Mutations in a nanobody modelled against a YlxR domain-containing protein

The starting design is a 123-residue nanobody (VHH) set against a largely helical surface of a YlxR domain-containing protein from Nocardioidaceae.

Target sequence: MVVRTCVGCRQRAEATSLVRVVAEQGTQQWVAVPDPRRSLPGRGAHLHPEARCLDLAVRRKALGRALRVEGPLDLGRLTAWIAGQAGSTGSSTSQNSTNQHR

Starting nanobody: QVQLVESGGGLAQAGGSLRLSCAASGRTSSTYASAWFRQPPGKEREFVAAGDSSGDDPYYADSVKGRFTISRDNAKNTVYLQMNSLKPEDTAVYYCAAATESPTGGIKLLQYWGQGTQVTVSS

Backbone model:
Amino acid sequence: MVVRTCVGCRQRAEATSLVRVVAEQGTQQWVAVPDPRRSLPGRGAHLHPEARCLDLAVRRKALGRALRVEGPLDLGRLTAWIAGQAGSTGSSTSQNSTNQHR
Amino acid sequence: QVQLVESGGGLAQAGGSLRLSCAASGRTSSTYASAWFRQPPGKEREFVAAGDSSGDDPYYADSVKGRFTISRDNAKNTVYLQMNSLKPEDTAVYYCAAATESPTGGIKLLQYWGQGTQVTVSS
């Protein structure tokens, strides 16, 4: 069992419940890229794939720090990926910490 | 802050195509990502597609992969959903939503939603 710390909420969790995020060089700036298969090279950070944890990680500047990125970090791809994970319907989940919006 | 308006819905035959548009206005420079959701009759709203302003690596629900394509025209602040090979199961109200920067510098995932556009696919 591999345990990692979510850079958003700072809770320890099984690595399988987190998404690994890496930085890739983009055209204008670095890009935070989701790495759900843990196959991409480079320094990684781990995050619950939830709106709350993304928001916390961004507000705390934790993604840039964990990925050792100076300057702007493009969050669009990671945000779109998390939207696909968190926004699915048909769930009867009560919006626990995993699915809590805002 | 951001207003989203969907258009392009309507009636299509199975196997046909439609292209939905989501025009954004207001403080659009704060938008990080856009998504399409749909609510079929009598069912909960479900995810369809999401992408960012670059258009790289969009994400799709399994039920629409290979048939639907999300795209954008940044000059017009408009996101599109090209729907090909339509099936009766695609009948739903389609909504666009946006993820934006919060006033405190974080991200509010899918904070803004449009009013929806009806898509009906007959067999």

All structures and outcomes here come from prediction rather than measurement, and real binding may differ. Numbering is sequential along each chain and follows no antibody scheme.

The nanobody's Ala33 (CDR1), Ala50 and Tyr59 (both CDR2) surround target Ala80, while Asp57 in CDR2 forms a salt bridge with target Arg77. In CDR3, Ile107 lies against target Leu54, Val58 and Leu75, Leu109 meets target Ala51 and Ala83, and Leu110 also meets Ala83. Framework Phe37 and Phe47 cover target Gly87 and Gly84, respectively. This design is the initial lead.

1. G105L+G106D+K108H+L109Y comes out far behind the starting design in the prediction. The first three CDR3 positions originally only graze the target around Asp55, Val58 and Arg59, whereas binder Leu109 makes a firmer hydrophobic contact. The variant cannot be placed reliably, and no single mutation can be blamed.

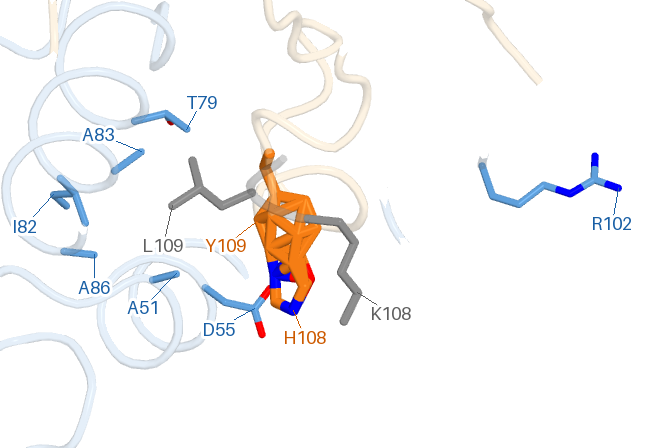
L109Y and K108H near target Ala51, Asp55 and Ala83, with old side chains gray, new ones orange and target residues blue. Dashes in these pictures mark polar contacts in a single prediction; the description keeps to bonds found in a majority of the models.

2. L109F is predicted to bind much more tightly and becomes the current lead. Binder Phe109 keeps the leucine's contacts with target Ala51 and Ala83 and adds Thr79 and Ile82, suggesting that the broader ring fills this mostly nonpolar patch better. Elsewhere, binder Phe47 gains target Ala83 and binder Trp113 reaches target Asn96.

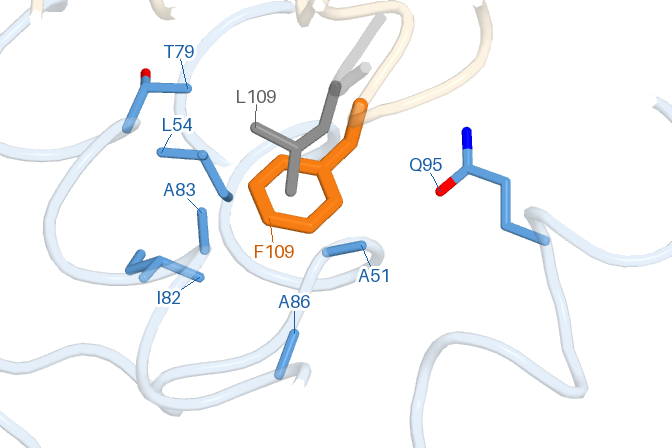
L109F beside target Ala51, Thr79, Ile82 and Ala83.

3. Y32F+D57G+G106Q+L110I is expected to reduce affinity sharply relative to the current lead. In the lead, binder Tyr32 rests against target Leu75, Gly76 and Thr79. The mutations remove its hydroxyl, delete the charge paired with target Arg77, enlarge a CDR3 glycine and reshape the side chain at target Ala83. No dependable complex emerges to separate these effects.

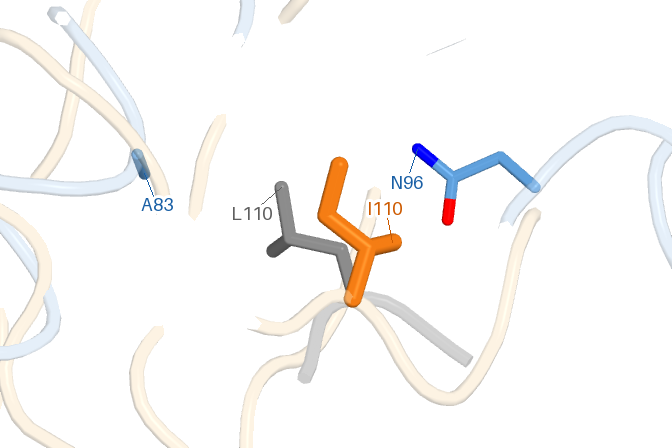
L110I near target Ala83 and Asn96, overlaid on the earlier design's pose.

4. G51D+D52L+D57S+L110F falls far behind in the prediction, with no convincing placement. Binder Asp52 in CDR2 sits against target Gly76 and hydrogen-bonds to the Arg77 backbone, which a leucine side chain cannot do. The salt bridge from binder Asp57 also goes, and positions 51 and 110 grow near target Ala80 and Ala83. Any of these could contribute.

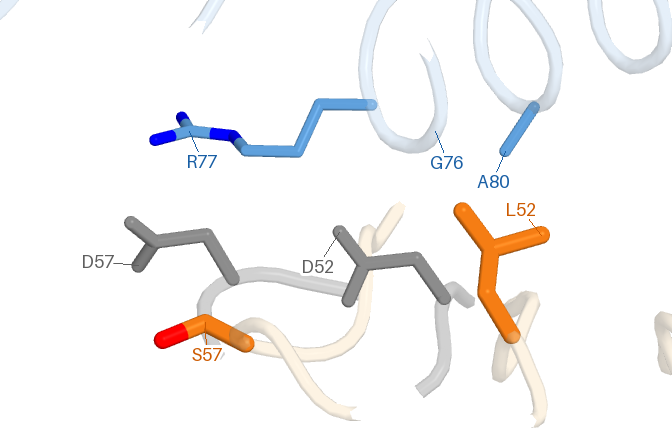
D52L and D57S beside target Gly76, Arg77 and Ala80.

5. A50E is predicted to bind far more weakly. Binder Ala50 sits directly against target Ala80, and this mutation alone leaves the binding arrangement uncertain. The likely reason is that a close contact between two methyl groups offers neither room nor a charge partner for glutamate.

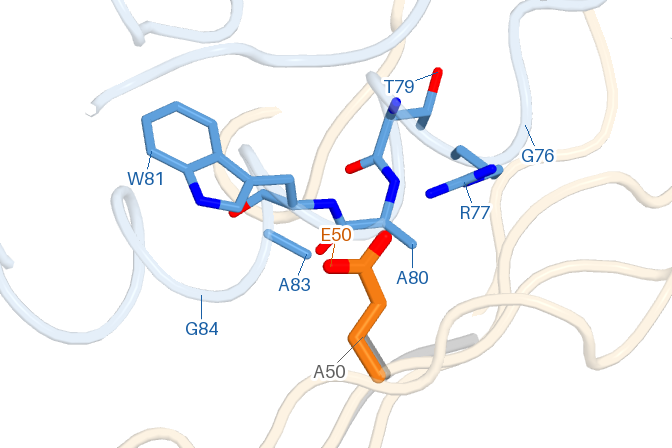
A50E among target Arg77, Ala80 and Trp81, overlaid on the earlier design's pose.

6. Y32L+D57S+I107V is expected to enhance affinity, and all three mutations are carried forward. Binder Leu32 keeps target Leu75 and Thr79 but releases Gly76. Binder Val107 preserves the contacts with target Leu54 and Val58 and the backbone hydrogen bond to Asp55. Binder Ser57 still touches target Arg77, so the salt bridge appears dispensable here. Binder Tyr59 gains target Arg77 and Phe109 gains target Ser88, while Trp113 loses target Asn96. The smaller side chains may allow closer seating, but none is tested alone.

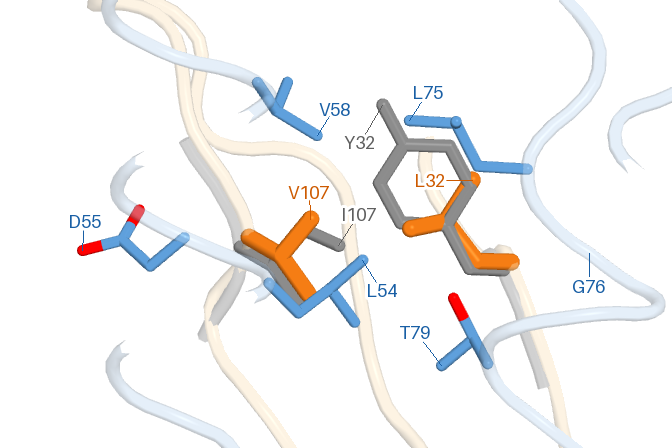
I107V and Y32L with target Leu54, Asp55, Val58, Leu75 and Thr79.

7. L32F+G51T+Y59W comes out far behind the current lead in the prediction. Binder positions 32 and 51 keep their partners, but Trp59 holds only target Trp81, where tyrosine also reached Arg77 and Ala80. Binder Ser57 gains a hydrogen bond to target Arg77, while Asp52 loses its backbone bond there and Phe109 loses target Ser88. A poorer fit of the bulky indole is plausible, though not isolated.

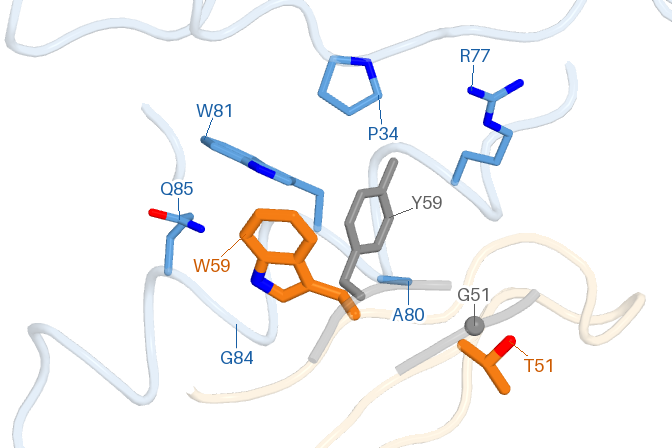
Y59W and G51T near target Arg77, Ala80 and Trp81.

8. D56E+E101L+T104Q+F109R is expected to reduce affinity greatly, and the model finds no reliable complex. Binder Asp56 (CDR2), Glu101 and Thr104 (both CDR3) make only glancing contacts in the lead. Phe109 is much more engaged, so putting charged arginine into its mostly nonpolar site is the leading suspect.

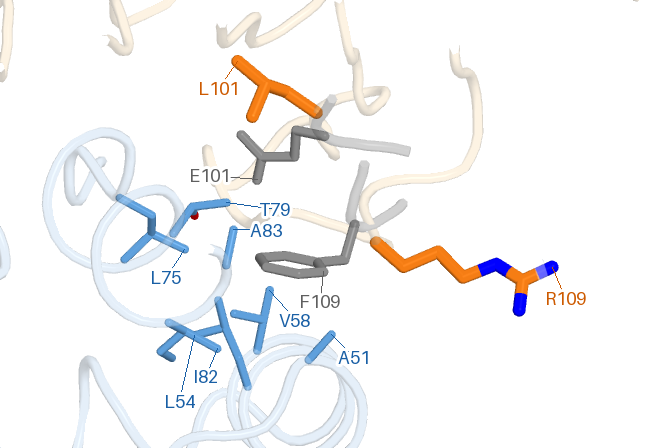
F109R and E101L near target Ala51, Val58, Leu75 and Ile82.

9. A33Y+G51R+Y59R+G105R is predicted to bind much more weakly. Large side chains replace binder Ala33 and Gly51 close to target Ala80, and arginines arrive at binder positions 59 and 105, near target Arg77 and Arg59, respectively. Crowding and charge repulsion are both possible, but the variant's position is too uncertain to tell.

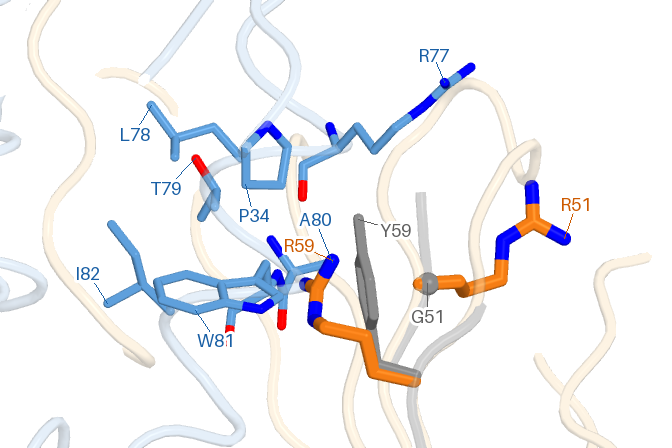
Y59R and G51R near target Arg77, Ala80 and Trp81, overlaid on the earlier design's pose.

10. A33V+D52E+A99N+G106S trails the current lead by a wide margin in the prediction and has no well-defined placement. Every mutation adds bulk, including binder positions 33 and 99 (CDR3) beside target Thr79. Glutamate keeps the charge of binder Asp52, but its extra length may disturb the fit at target Gly76 and Arg77.

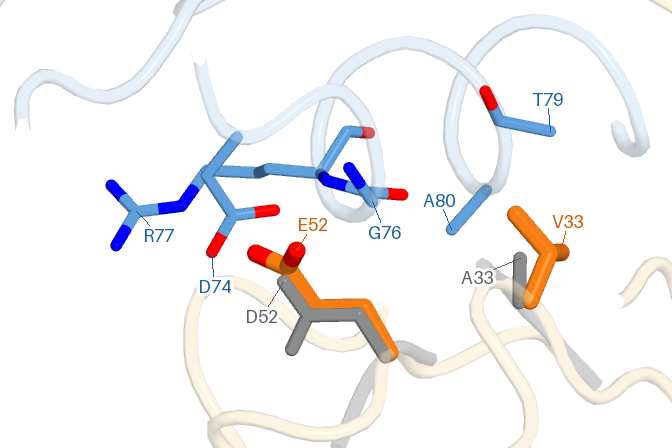
D52E and A33V beside target Gly76, Arg77, Thr79 and Ala80, overlaid on the earlier design's pose.

11. A50Q+Y59E+F109S is expected to cause a large drop in affinity. The binder loses the aromatic rings that cover target Trp81 and Ile82, and a longer polar side chain replaces the alanine facing target Ala80. Disrupting these nonpolar contacts together could explain why no credible complex is modelled.

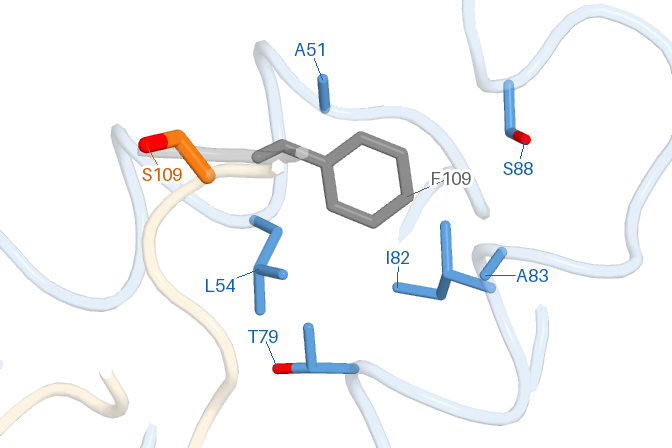
F109S near target Ala51, Thr79, Ile82 and Ala83, overlaid on the earlier design's pose.

12. A33L+D52G+E101P comes out far behind in the prediction, again without a dependable arrangement. Leucine may crowd target Thr79 and Ala80, glycine removes the side chain that engages target Gly76 and Arg77, and proline restricts the CDR3 backbone. Their contributions cannot be separated.

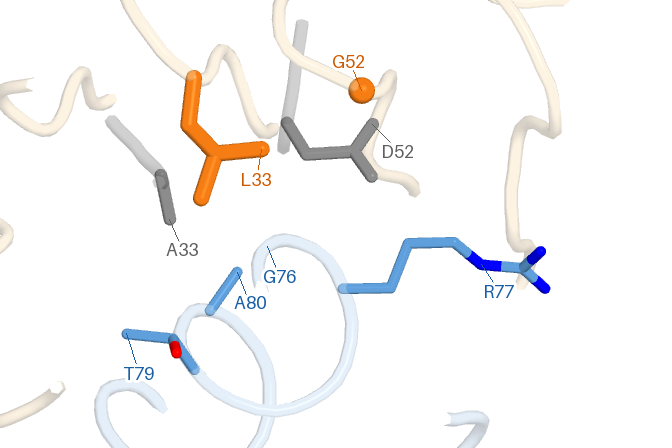
A33L and D52G beside target Gly76, Arg77, Thr79 and Ala80.

13. F109N is predicted to bind far more weakly. In the lead, the binder's ring spans target Ala51, Thr79, Ile82, Ala83 and Ser88; with asparagine, the nanobody cannot be positioned reliably. This single change supports the inference that the site needs a large nonpolar side chain.

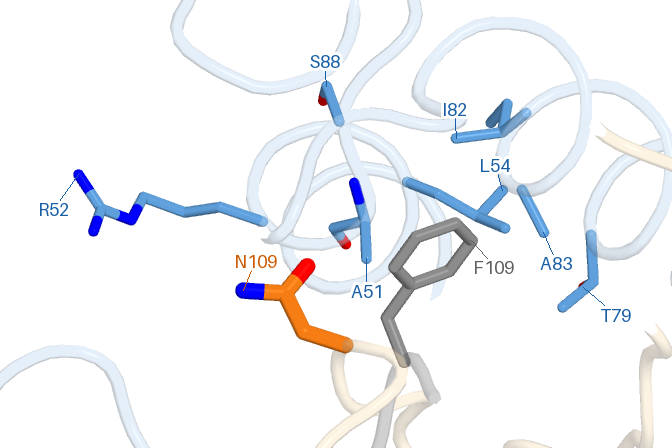
F109N among target Ala51, Thr79, Ile82, Ala83 and Ser88.

14. S54K+P58T+A99S+E101L comes out ahead in the prediction and becomes the current lead. In CDR2, binder Ser54 has no persistent partner, whereas Lys54 forms a salt bridge with target Asp74 and a hydrogen bond to Gln29. Binder Thr58 makes no lasting contact, and Ser99 and Leu101 only brush the target. Binder Asp52 no longer lies close to the like-charged target Asp74. At target Arg77, binder Ser57 gains a hydrogen bond, while Asp52 loses its bond and Tyr59 its contact. Better charge pairing is the likeliest explanation, although the lysine is not tested alone.

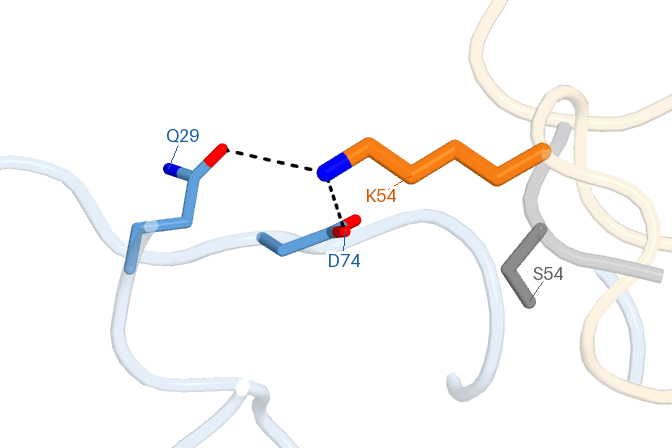
S54K with target Gln29 and Asp74.

15. G55A+S99A+F109L is expected to reduce affinity relative to the current lead. Binder position 55 in CDR2 stays clear of the target, and position 99 still skims target Thr79. Binder Leu109 retains only target Ala51 and Ala83, giving up Thr79, Ile82 and Ser88, which probably accounts for much of the loss and agrees with design 2. Binder Asp52 regains its bond to the target Arg77 backbone but also its proximity to Asp74.

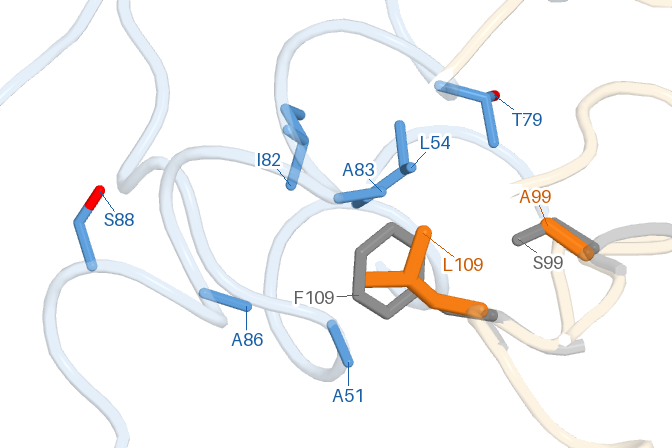
F109L and S99A near target Ala51, Thr79, Ile82 and Ala83.

16. L110V is predicted to bind much more weakly, with no trustworthy complex. Binder Leu110 contacts only target Ala83, so its contacts do not explain the size of the effect. Valine, shorter and branched nearer the backbone, may miss that residue or alter the shape of CDR3.

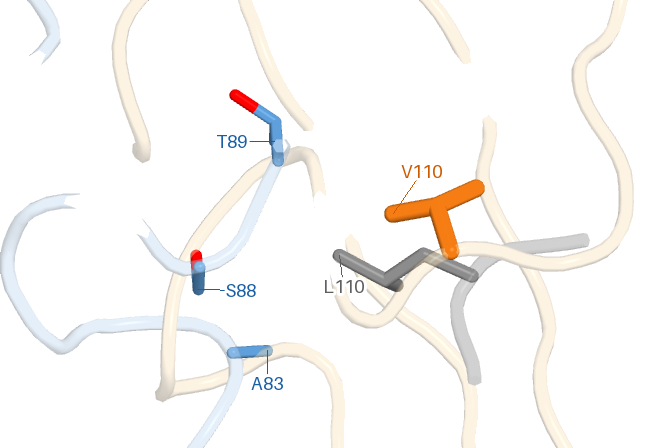
L110V near target Ala83, Ser88 and Thr89, overlaid on the earlier design's pose.

Design 14 is the best overall, coming out far ahead of the start with a confidently predicted interface. It carries Y32L+S54K+D57S+P58T+A99S+E101L+I107V+L109F.

Final nanobody: QVQLVESGGGLAQAGGSLRLSCAASGRTSSTLASAWFRQPPGKEREFVAAGDSKGDSTYYADSVKGRFTISRDNAKNTVYLQMNSLKPEDTAVYYCAASTLSPTGGVKFLQYWGQGTQVTVSS

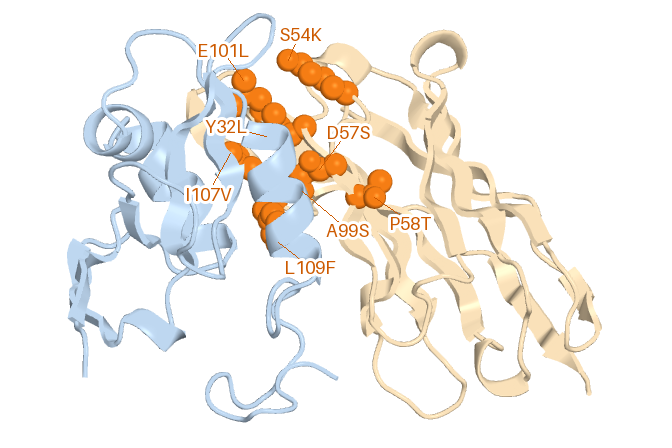
The final complex, with the target pale blue, the nanobody pale orange and side chains that differ from the start as orange spheres.

For this target, the predictions favor a close, largely nonpolar fit along the helix from Leu75 to Gly84. The clearest preference is phenylalanine at binder position 109, covering target Ala51, Thr79, Ile82 and Ala83, with leucine retained at 110. They also favor alanines at binder positions 33 and 50 against target Ala80, and tyrosine at 59 across target Ala80 and Trp81, although the evidence for 33 and 59 comes only from combined mutations. Binder Leu32 suits target Leu75 and Thr79, and Val107 suits target Leu54 and Val58. At the polar edge, the favored design keeps binder Asp52 against target Gly76 and Arg77, pairs Lys54 with target Asp74 and Gln29, and uses Ser57 to hydrogen-bond to target Arg77. The predictions argue against bulk or charge facing target Ala80, smaller or polar residues at binder position 109, and shortening Leu110 to valine.